Side-chain swaps in a nanobody modelled against ClpS

The target is the ATP-dependent Clp protease adapter protein ClpS from an unclassified Pseudanabaena.

Target sequence: MSTETIERTSTVRKIAPRYRVLLHNDEYNSMEHVVETLMQVVNGLTQPQAVDIMMEAHTNGCALVITCVMEHAEFYCEGLQSKGLTSTIEPES

Starting nanobody, numbered sequentially like the target: QVQLQESGGGLVQAGGSLRLSCAASGSISENLPVGWYRQAPGKQREFVAISNGGNSKFAGSVKGRFTISRDNAKNTVYLQMNSLEPEDTAVYYCNVEQNSADYWGQGTQVTVSA

Computed backbone of the complex, before any changes:
């Protein structure tokens, strides 16, 4: 039995591997710019969430922004990079 | 909670055009990225395009021929496909990621005859 409780599109979901979008600490961007950019690029982040991500990157060197399929992850990563932030993606597994 | 329905596929001669629609039931934020993918018989699914309304990215094989537009009032994203080639024949799917979940439509068949 599949453990994925998949609706009408379930057969497609399982063949799209997921990627983590990471934000890395940098010394060039203000905390305000980082938070503002996260909210603009990554749909759905609230200001408290963006602050938490920025603080984690600042404190620990790296923070998870979002996990999604590769092309969405690339799209987010490129969006963050276009605003001067340091971002990468990596496979979830 | 988001359900996607593609439409607009069909049979078209090479050089022709089609516009695919991806209608969402449920709310999508106006800047949520919507992706388009396709799968030809016997091939792996491939990326076609992604857009959040302000920025777009296209696979190299379709760049310059396909465009994306969005009607937020109808929760619908459109893929305009011009200068179609037989190699564009595939089932086309749209996709969103929202609330930590991936949502995919059931697909619409596009067939381009020589």
């Amino acid at each position: 039995m599949s453990t994925e409780t998949i609706e009408r599109t379930s057969t497609v979901r399982k063949i799209a591997p997921r990627y983590r979008v990471l934000l890395h600490n940098d010394e060039y961007n203000s905390m305000e710019h980082v938070v503002e950019t996260l909210m603009q690029v990554v749909n759905g982040l609230t200001q408290p969430q963006a602050v938490d991500i920025m603080m984690e990157a600042h404190t620990n060197g790296c923070a998870l922004v979002i996990t999604c399929v590769m092309e969405h992850a690339e799209f987010y990563c490129e969006g963050l990079q276009s605003k001067g932030l340091t971002s990468t993606i990596e496979p979830e597994s | 909670q988001v359900q996607l329905q593609e439409s607009g596929g069909g049979l078209v001669q090479a050089g022709g055009s089609l516009r695919l629609s991806c209608a969402a039931s449920g709310s999508i934020s106006e800047n949520l990225p919507v992706g388009w993918y396709r799968q030809a018989p016997g091939k792996q699914r491939e990326f076609v395009a992604i857009s959040n309304g302000g920025n777009s990215k296209f696979a190299g094989s379709v760049k310059g021929r396909f465009t994306i537009s969005r009607d937020n009032a109808k929760n619908t994203v459109y893929l305009q496909m011009n200068s179609l080639e037989p190699e564009d024949t595939a089932v086309y799917y749209c996709n969103v990621e929202q609330n930590s979940a991936d949502y995919w439509g059931q697909g619409t068949q596009v067939t381009v005859s020589a």

All structures and binding effects described here are computational predictions that experiments would have to confirm.

The first variant carries Lys57His in the nanobody's CDR2, where the lysine forms salt bridges with the target's helical Glu74 and Glu78. Computed binding goes down relative to the parent (the best design so far), which is kept. The variant has no reliable placement on the target. Histidine is shorter and mostly neutral, so it probably cannot replace the charge pairing.

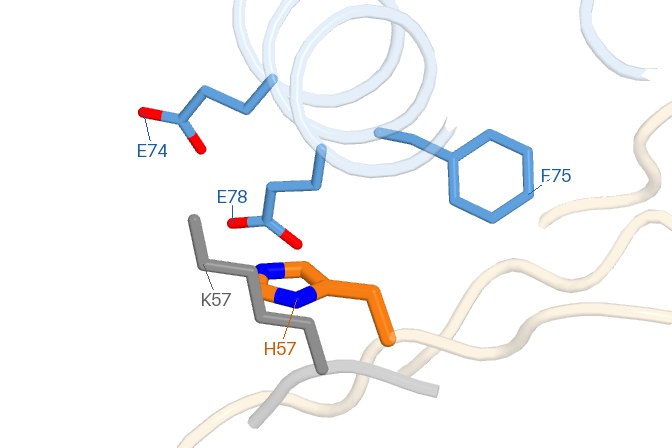
Lys57His beside target Glu74, Phe75 and Glu78, with the old side chain gray, the new one orange and target residues blue. In every panel, a dashed line is a polar contact in that particular model; the text follows the consensus of the predictions, so the two can differ.

Ser100Gln alters a CDR3 serine that only grazes the target's Arg18. Predicted binding is essentially unchanged, and serine stays. Gln100 makes a backbone hydrogen bond to Arg18, which apparently adds little.

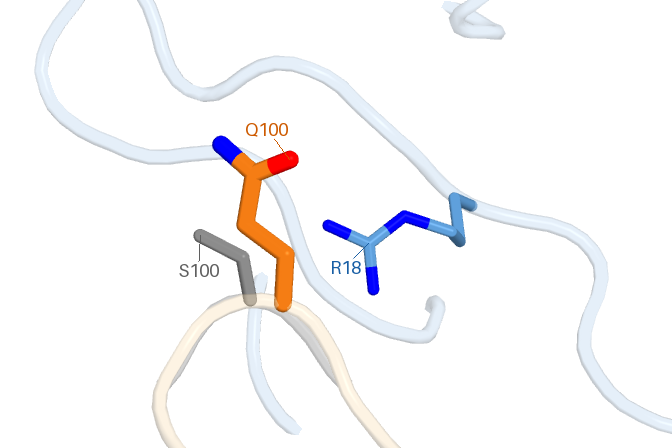
Ser100Gln with target Arg18.

In CDR2, Asn52Ile replaces an asparagine resting against the target's Phe75. The calculation disfavors the swap and gives no dependable pose. A greasy side chain might seem suited to an aromatic neighbor, but branched isoleucine may fit this turn less well than asparagine.

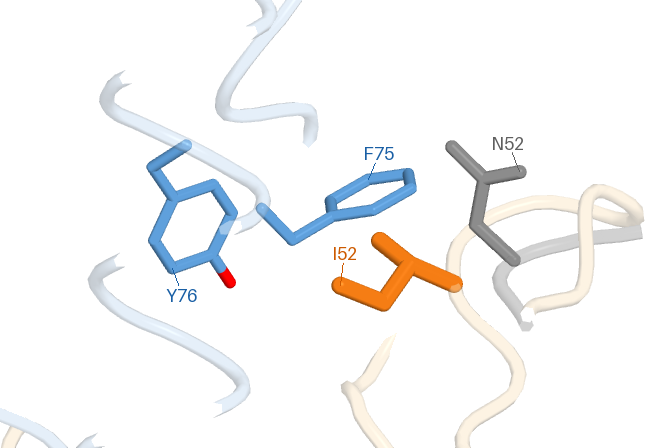
Asn52Ile near target Phe75 and Tyr76.

Asp102Leu removes a CDR3 salt bridge to the target's Arg18. Predicted binding is improved, and this variant becomes the parent. The nanobody shifts, setting Leu102 against target Glu7 and Val69, with main-chain hydrogen bonds to target Ile6 and Arg8. The binder's Glu97 also picks up target Thr5, and its Tyr103 meets target Arg8. Nonpolar contact with Val69 plausibly helps, although the rearrangement makes the gain hard to assign.

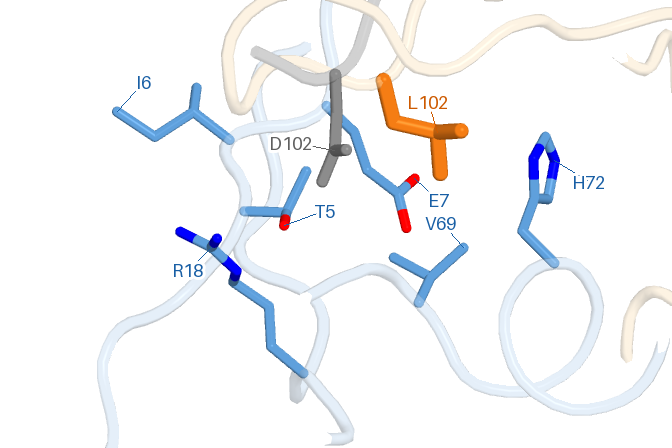
Asp102Leu among target Thr5, Ile6, Glu7, Arg18, Val69 and His72.

Glu97Asp shortens a CDR3 acid that lies against target Thr5, Cys68 and Val69, hydrogen bonding to Thr5 and the Val69 backbone. Computed binding goes up sharply, and the swap is carried forward alongside Leu102. Asp97 keeps the Val69 bond and Cys68 contact, leaves Thr5, and gains contact with target His72 and a salt bridge to Arg18. Binder Asn31 also settles against target Asn43. The shorter side chain seems to position its carboxylate well for both Arg18 and the backbone, restoring a charge pair that the parent lacks.

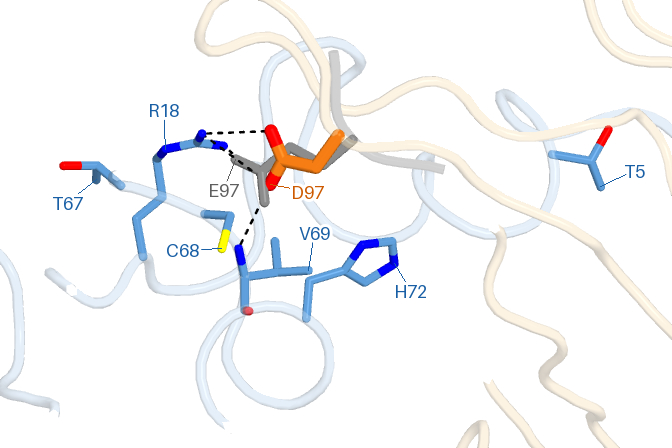
Glu97Asp among target Thr5, Arg18, Thr67, Cys68, Val69 and His72.

Ser51Glu changes a CDR2 serine in marginal contact with the target's Phe75. Predicted binding is much weaker, so the parent stands. No trustworthy complex emerges. A larger, charged residue may disturb CDR2 or be repelled by the target's nearby glutamates.

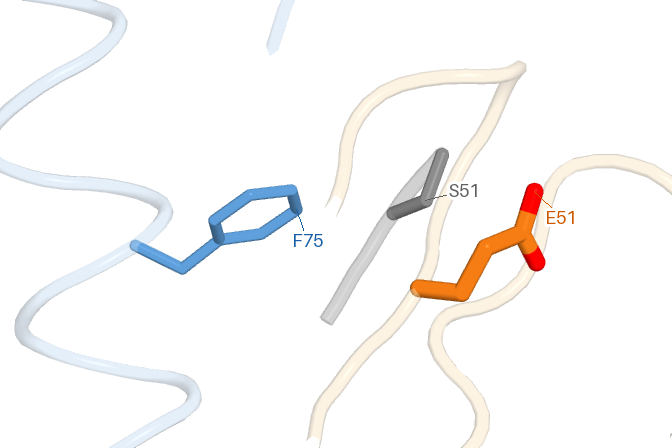
Ser51Glu with target Phe75.

Its neighbor, swapped in Ile50Gly, sits against target His72 and Phe75. This variant scores far below the parent and cannot be placed with confidence. Glycine removes the nonpolar side chain covering these rings and probably loosens the strand too.

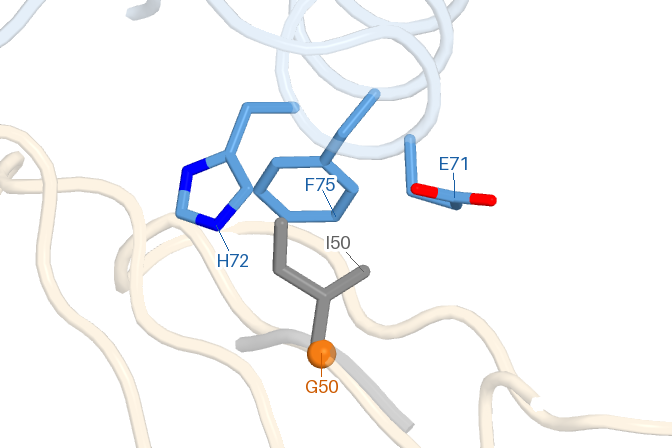
Ile50Gly laid onto the parent's pose, with target Glu71, His72 and Phe75.

In CDR3, Val96Ser replaces a valine that just brushes target His72. Predicted binding is greatly reduced. Ser96 has no lasting target contact, and the pose moves, costing binder Tyr37 its packing against target Glu71 and Asp97 its bond to the Val69 backbone. Valine likely matters as a support for the loop, and it is retained.

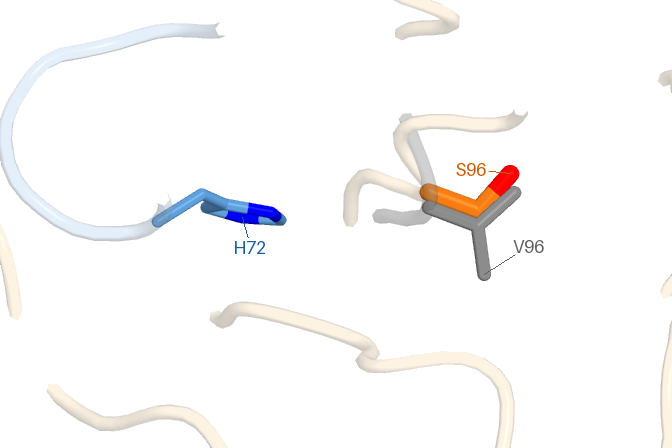
Val96Ser with target His72.

Asn55Arg lengthens a CDR2 residue that leans on the target's Phe75. The swap is favored by the calculation and joins the parent. Arg55 still lies against Phe75 and adds a hydrogen bond to its backbone. Arginine's reach presumably lets it cover the ring while donating to the carbonyl.

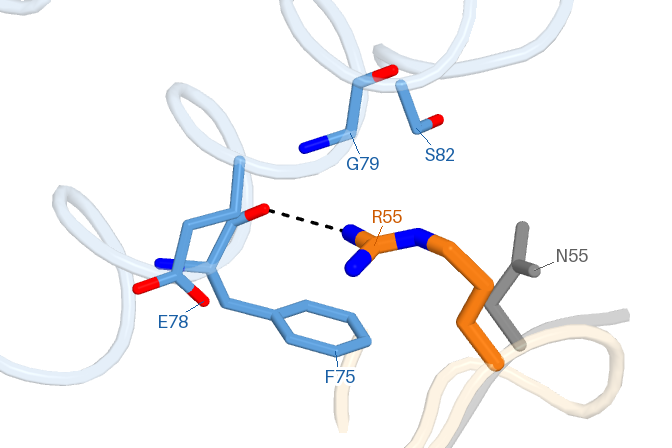
Asn55Arg near target Phe75, Glu78, Gly79 and Ser82.

Gly53Ser adds a side chain at a CDR2 position with no persistent target contact. Predicted binding is stronger, making this the new parent. Ser53 also stays clear of the target, but Asn31 in the binder's CDR1 gains hydrogen bonds to the backbone of target Met39 and Val42. The effect appears indirect, perhaps through steadying of the adjacent loops.

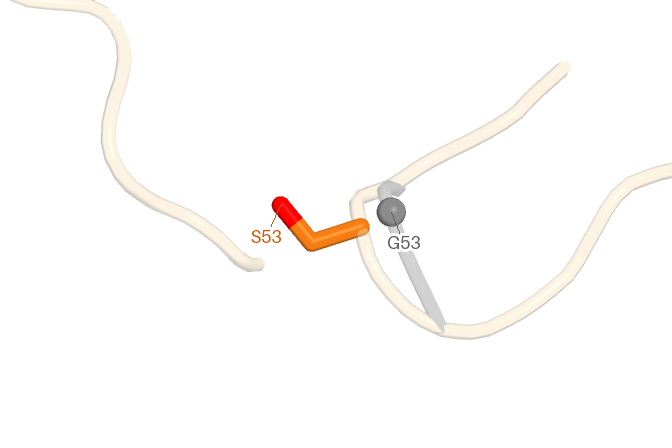
Gly53Ser, with no target residue close enough to be drawn.

Lys57Pro replaces the lysine that pairs with target Glu74 and Glu78 and now also rests against Phe75 and Glu78. Computed binding goes down steeply, and no convincing pose is found. Like histidine, proline offers the glutamates no dependable positive charge, and it may also distort the strand.

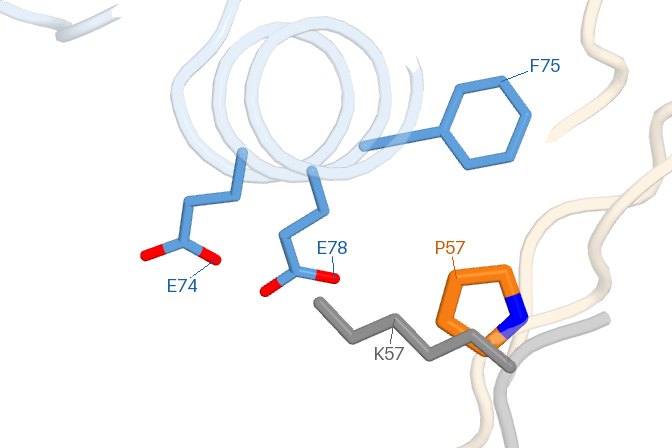
Lys57Pro beside target Glu74, Phe75 and Glu78.

At the end of CDR1, Gly35Ser alters a glycine that scarcely reaches target His72. The variant scores below the parent and is dropped. Yet Ser35 contacts and hydrogen bonds to His72, and binder Ser100 gains a hydrogen bond to target Arg18. These contacts do not explain the loss, though crowding is possible.

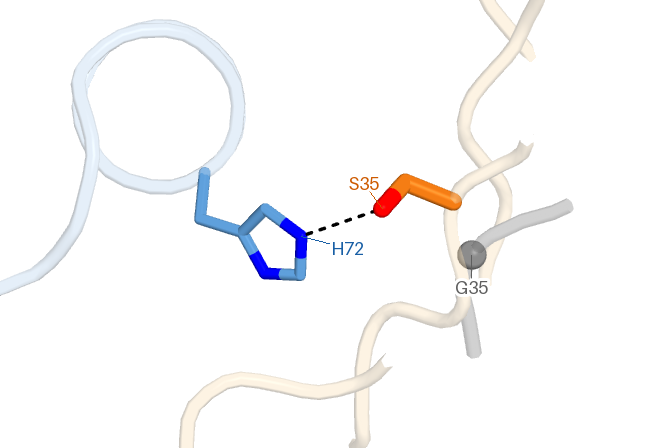
Gly35Ser with target His72.

Ser100Glu puts an acid in place of the serine that grazes target Arg18. Computed binding holds about level, leaving the parent in place. Glu100 only skims target Glu4, Thr5, Ile6 and Arg18 and forms no salt bridge, so a nearby opposite charge seems insufficient by itself.

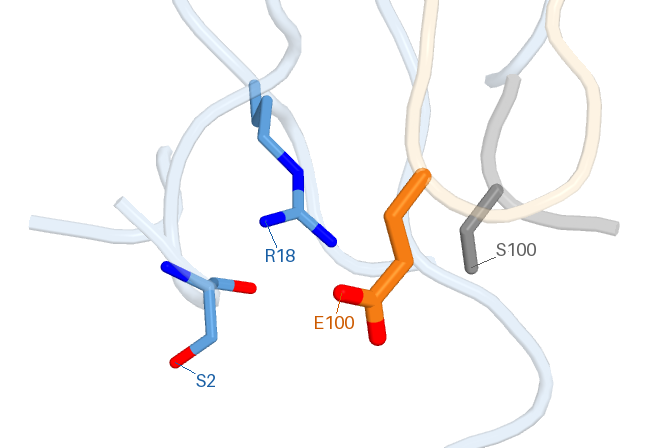
Ser100Glu with target Ser2 and Arg18.

With Lys57Arg, the partner of target Glu74 and Glu78 becomes a different basic residue. The variant scores about the same as the parent, and lysine remains. Arg57 contacts Glu74 and keeps that salt bridge, though not the one to Glu78. Together with the histidine and proline results, this suggests that a long, positive side chain is what counts.

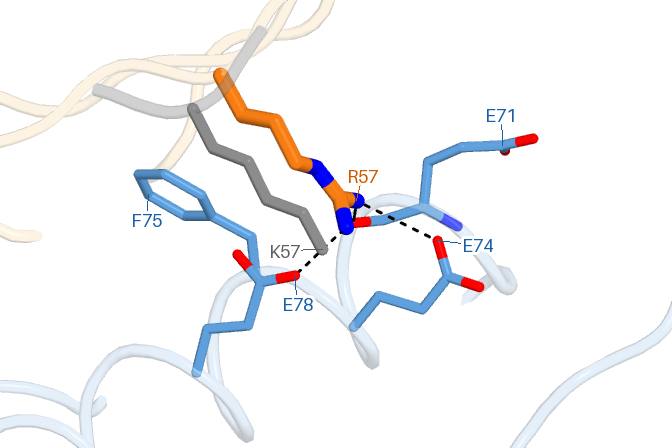
Lys57Arg beside target Glu71, Glu74, Phe75 and Glu78.

Arg55Lys swaps the arginine that lies on target Phe75 and bonds to its backbone. Predicted binding is far weaker, so arginine stays. Lys55 still touches Phe75 but lacks the hydrogen bond, and binder Asn31 loses its bonds to the backbone of target Met39 and Val42. Charge alone seems inadequate here, as the flat guanidinium group may help fix the whole pose.

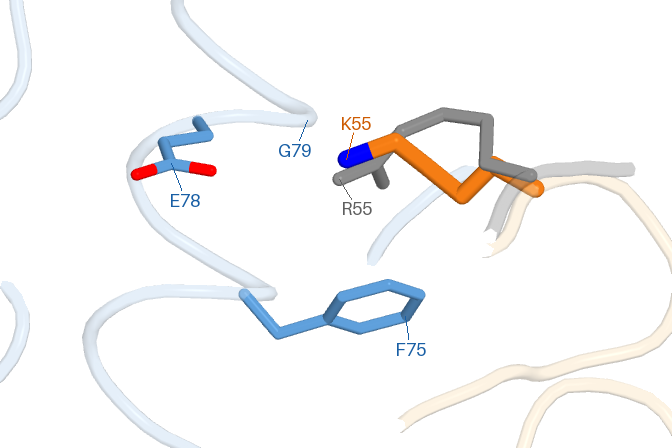
Arg55Lys near target Phe75, Glu78 and Gly79.

Ser100Asn again changes the serine at the fringe of target Arg18. Predicted binding is about unchanged, and the swap is not adopted. Asn100 hydrogen bonds to Arg18, but the position appears indifferent among the polar residues tried, perhaps because water competes for such bonds.

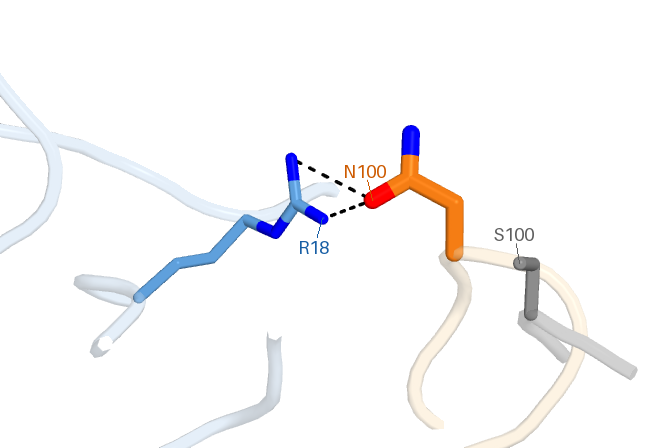
Ser100Asn with target Arg18.

Leu102Phe enlarges a binder residue whose contact in the current parent is target Val69. Computed binding goes down, and leucine is kept. Phe102 reaches target Ala16 as well as Val69, so lost contact is not the explanation. The rigid ring may simply fit less comfortably.

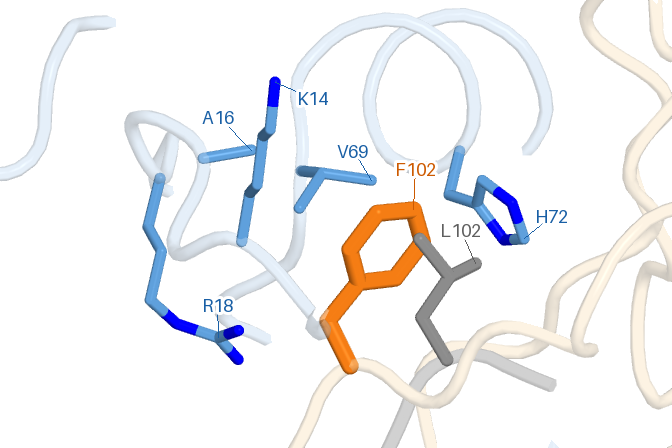
Leu102Phe among target Lys14, Ala16, Arg18, Val69 and His72.

In CDR1, Pro33Gln replaces a proline nestled against target Phe75 and Tyr76. The calculation disfavors this variant. Gln33 keeps both contacts and hydrogen bonds to target His72, including its backbone, but the pose shifts and binder Leu32 loses touch with target Asn43. Proline's compact ring probably holds CDR1 in a shape worth more than the added bonds.

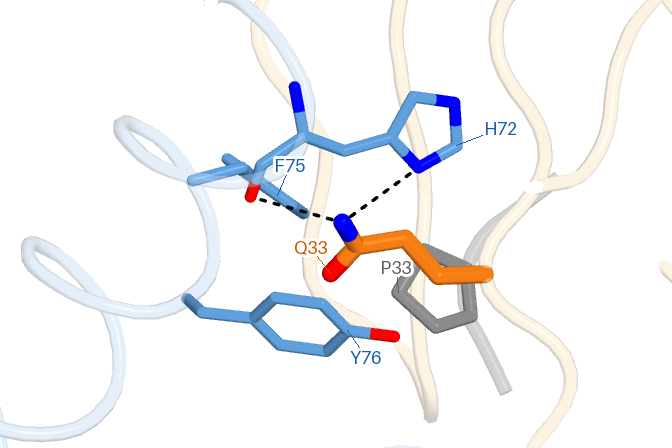
Pro33Gln near target His72, Phe75 and Tyr76.

The best design overall is Gly53Ser + Asn55Arg + Glu97Asp + Asp102Leu. It has a confidently modelled interface and far stronger predicted binding than the starting nanobody.

Final sequence: QVQLQESGGGLVQAGGSLRLSCAASGSISENLPVGWYRQAPGKQREFVAISNSGRSKFAGSVKGRFTISRDNAKNTVYLQMNSLEPEDTAVYYCNVDQNSALYWGQGTQVTVSA

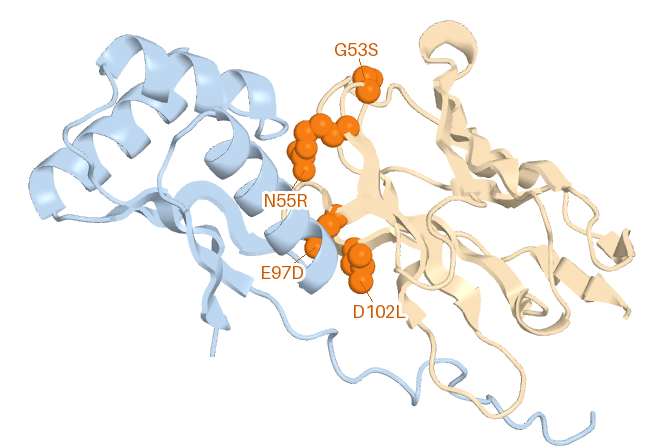
The final complex, with the target pale blue, the binder pale orange and side chains that differ from the start as orange spheres.

The predictions favor a binder that covers the target helix running through Glu71, His72, Phe75 and Tyr76. Around these rings they prefer nonpolar Ile50 and Pro33, Asn52, and an arginine at binder position 55 that reaches the Phe75 backbone. The target's Glu74 and Glu78 call for lysine or arginine at position 57. Binder Tyr37 and Phe47 meet Glu71, and Asn95 bonds to His72, although these positions are untested.

On one side of the helix, the calculation favors a short acid at binder position 97, linking target Arg18 and the Val69 backbone, with leucine at 102 against Val69. On the other, binder Ser29, Asn31 and Leu32 engage the target from Met39 to Asn43, apparently helped by Ser53. Position 100 tolerates every polar swap tried. The predictions argue against removing the charge at 57, substituting lysine at 55, stripping the nonpolar side chains at 50 or 96, and introducing an acid at 51 or extra bulk at 33, 35 or 102, even where doing so adds contacts.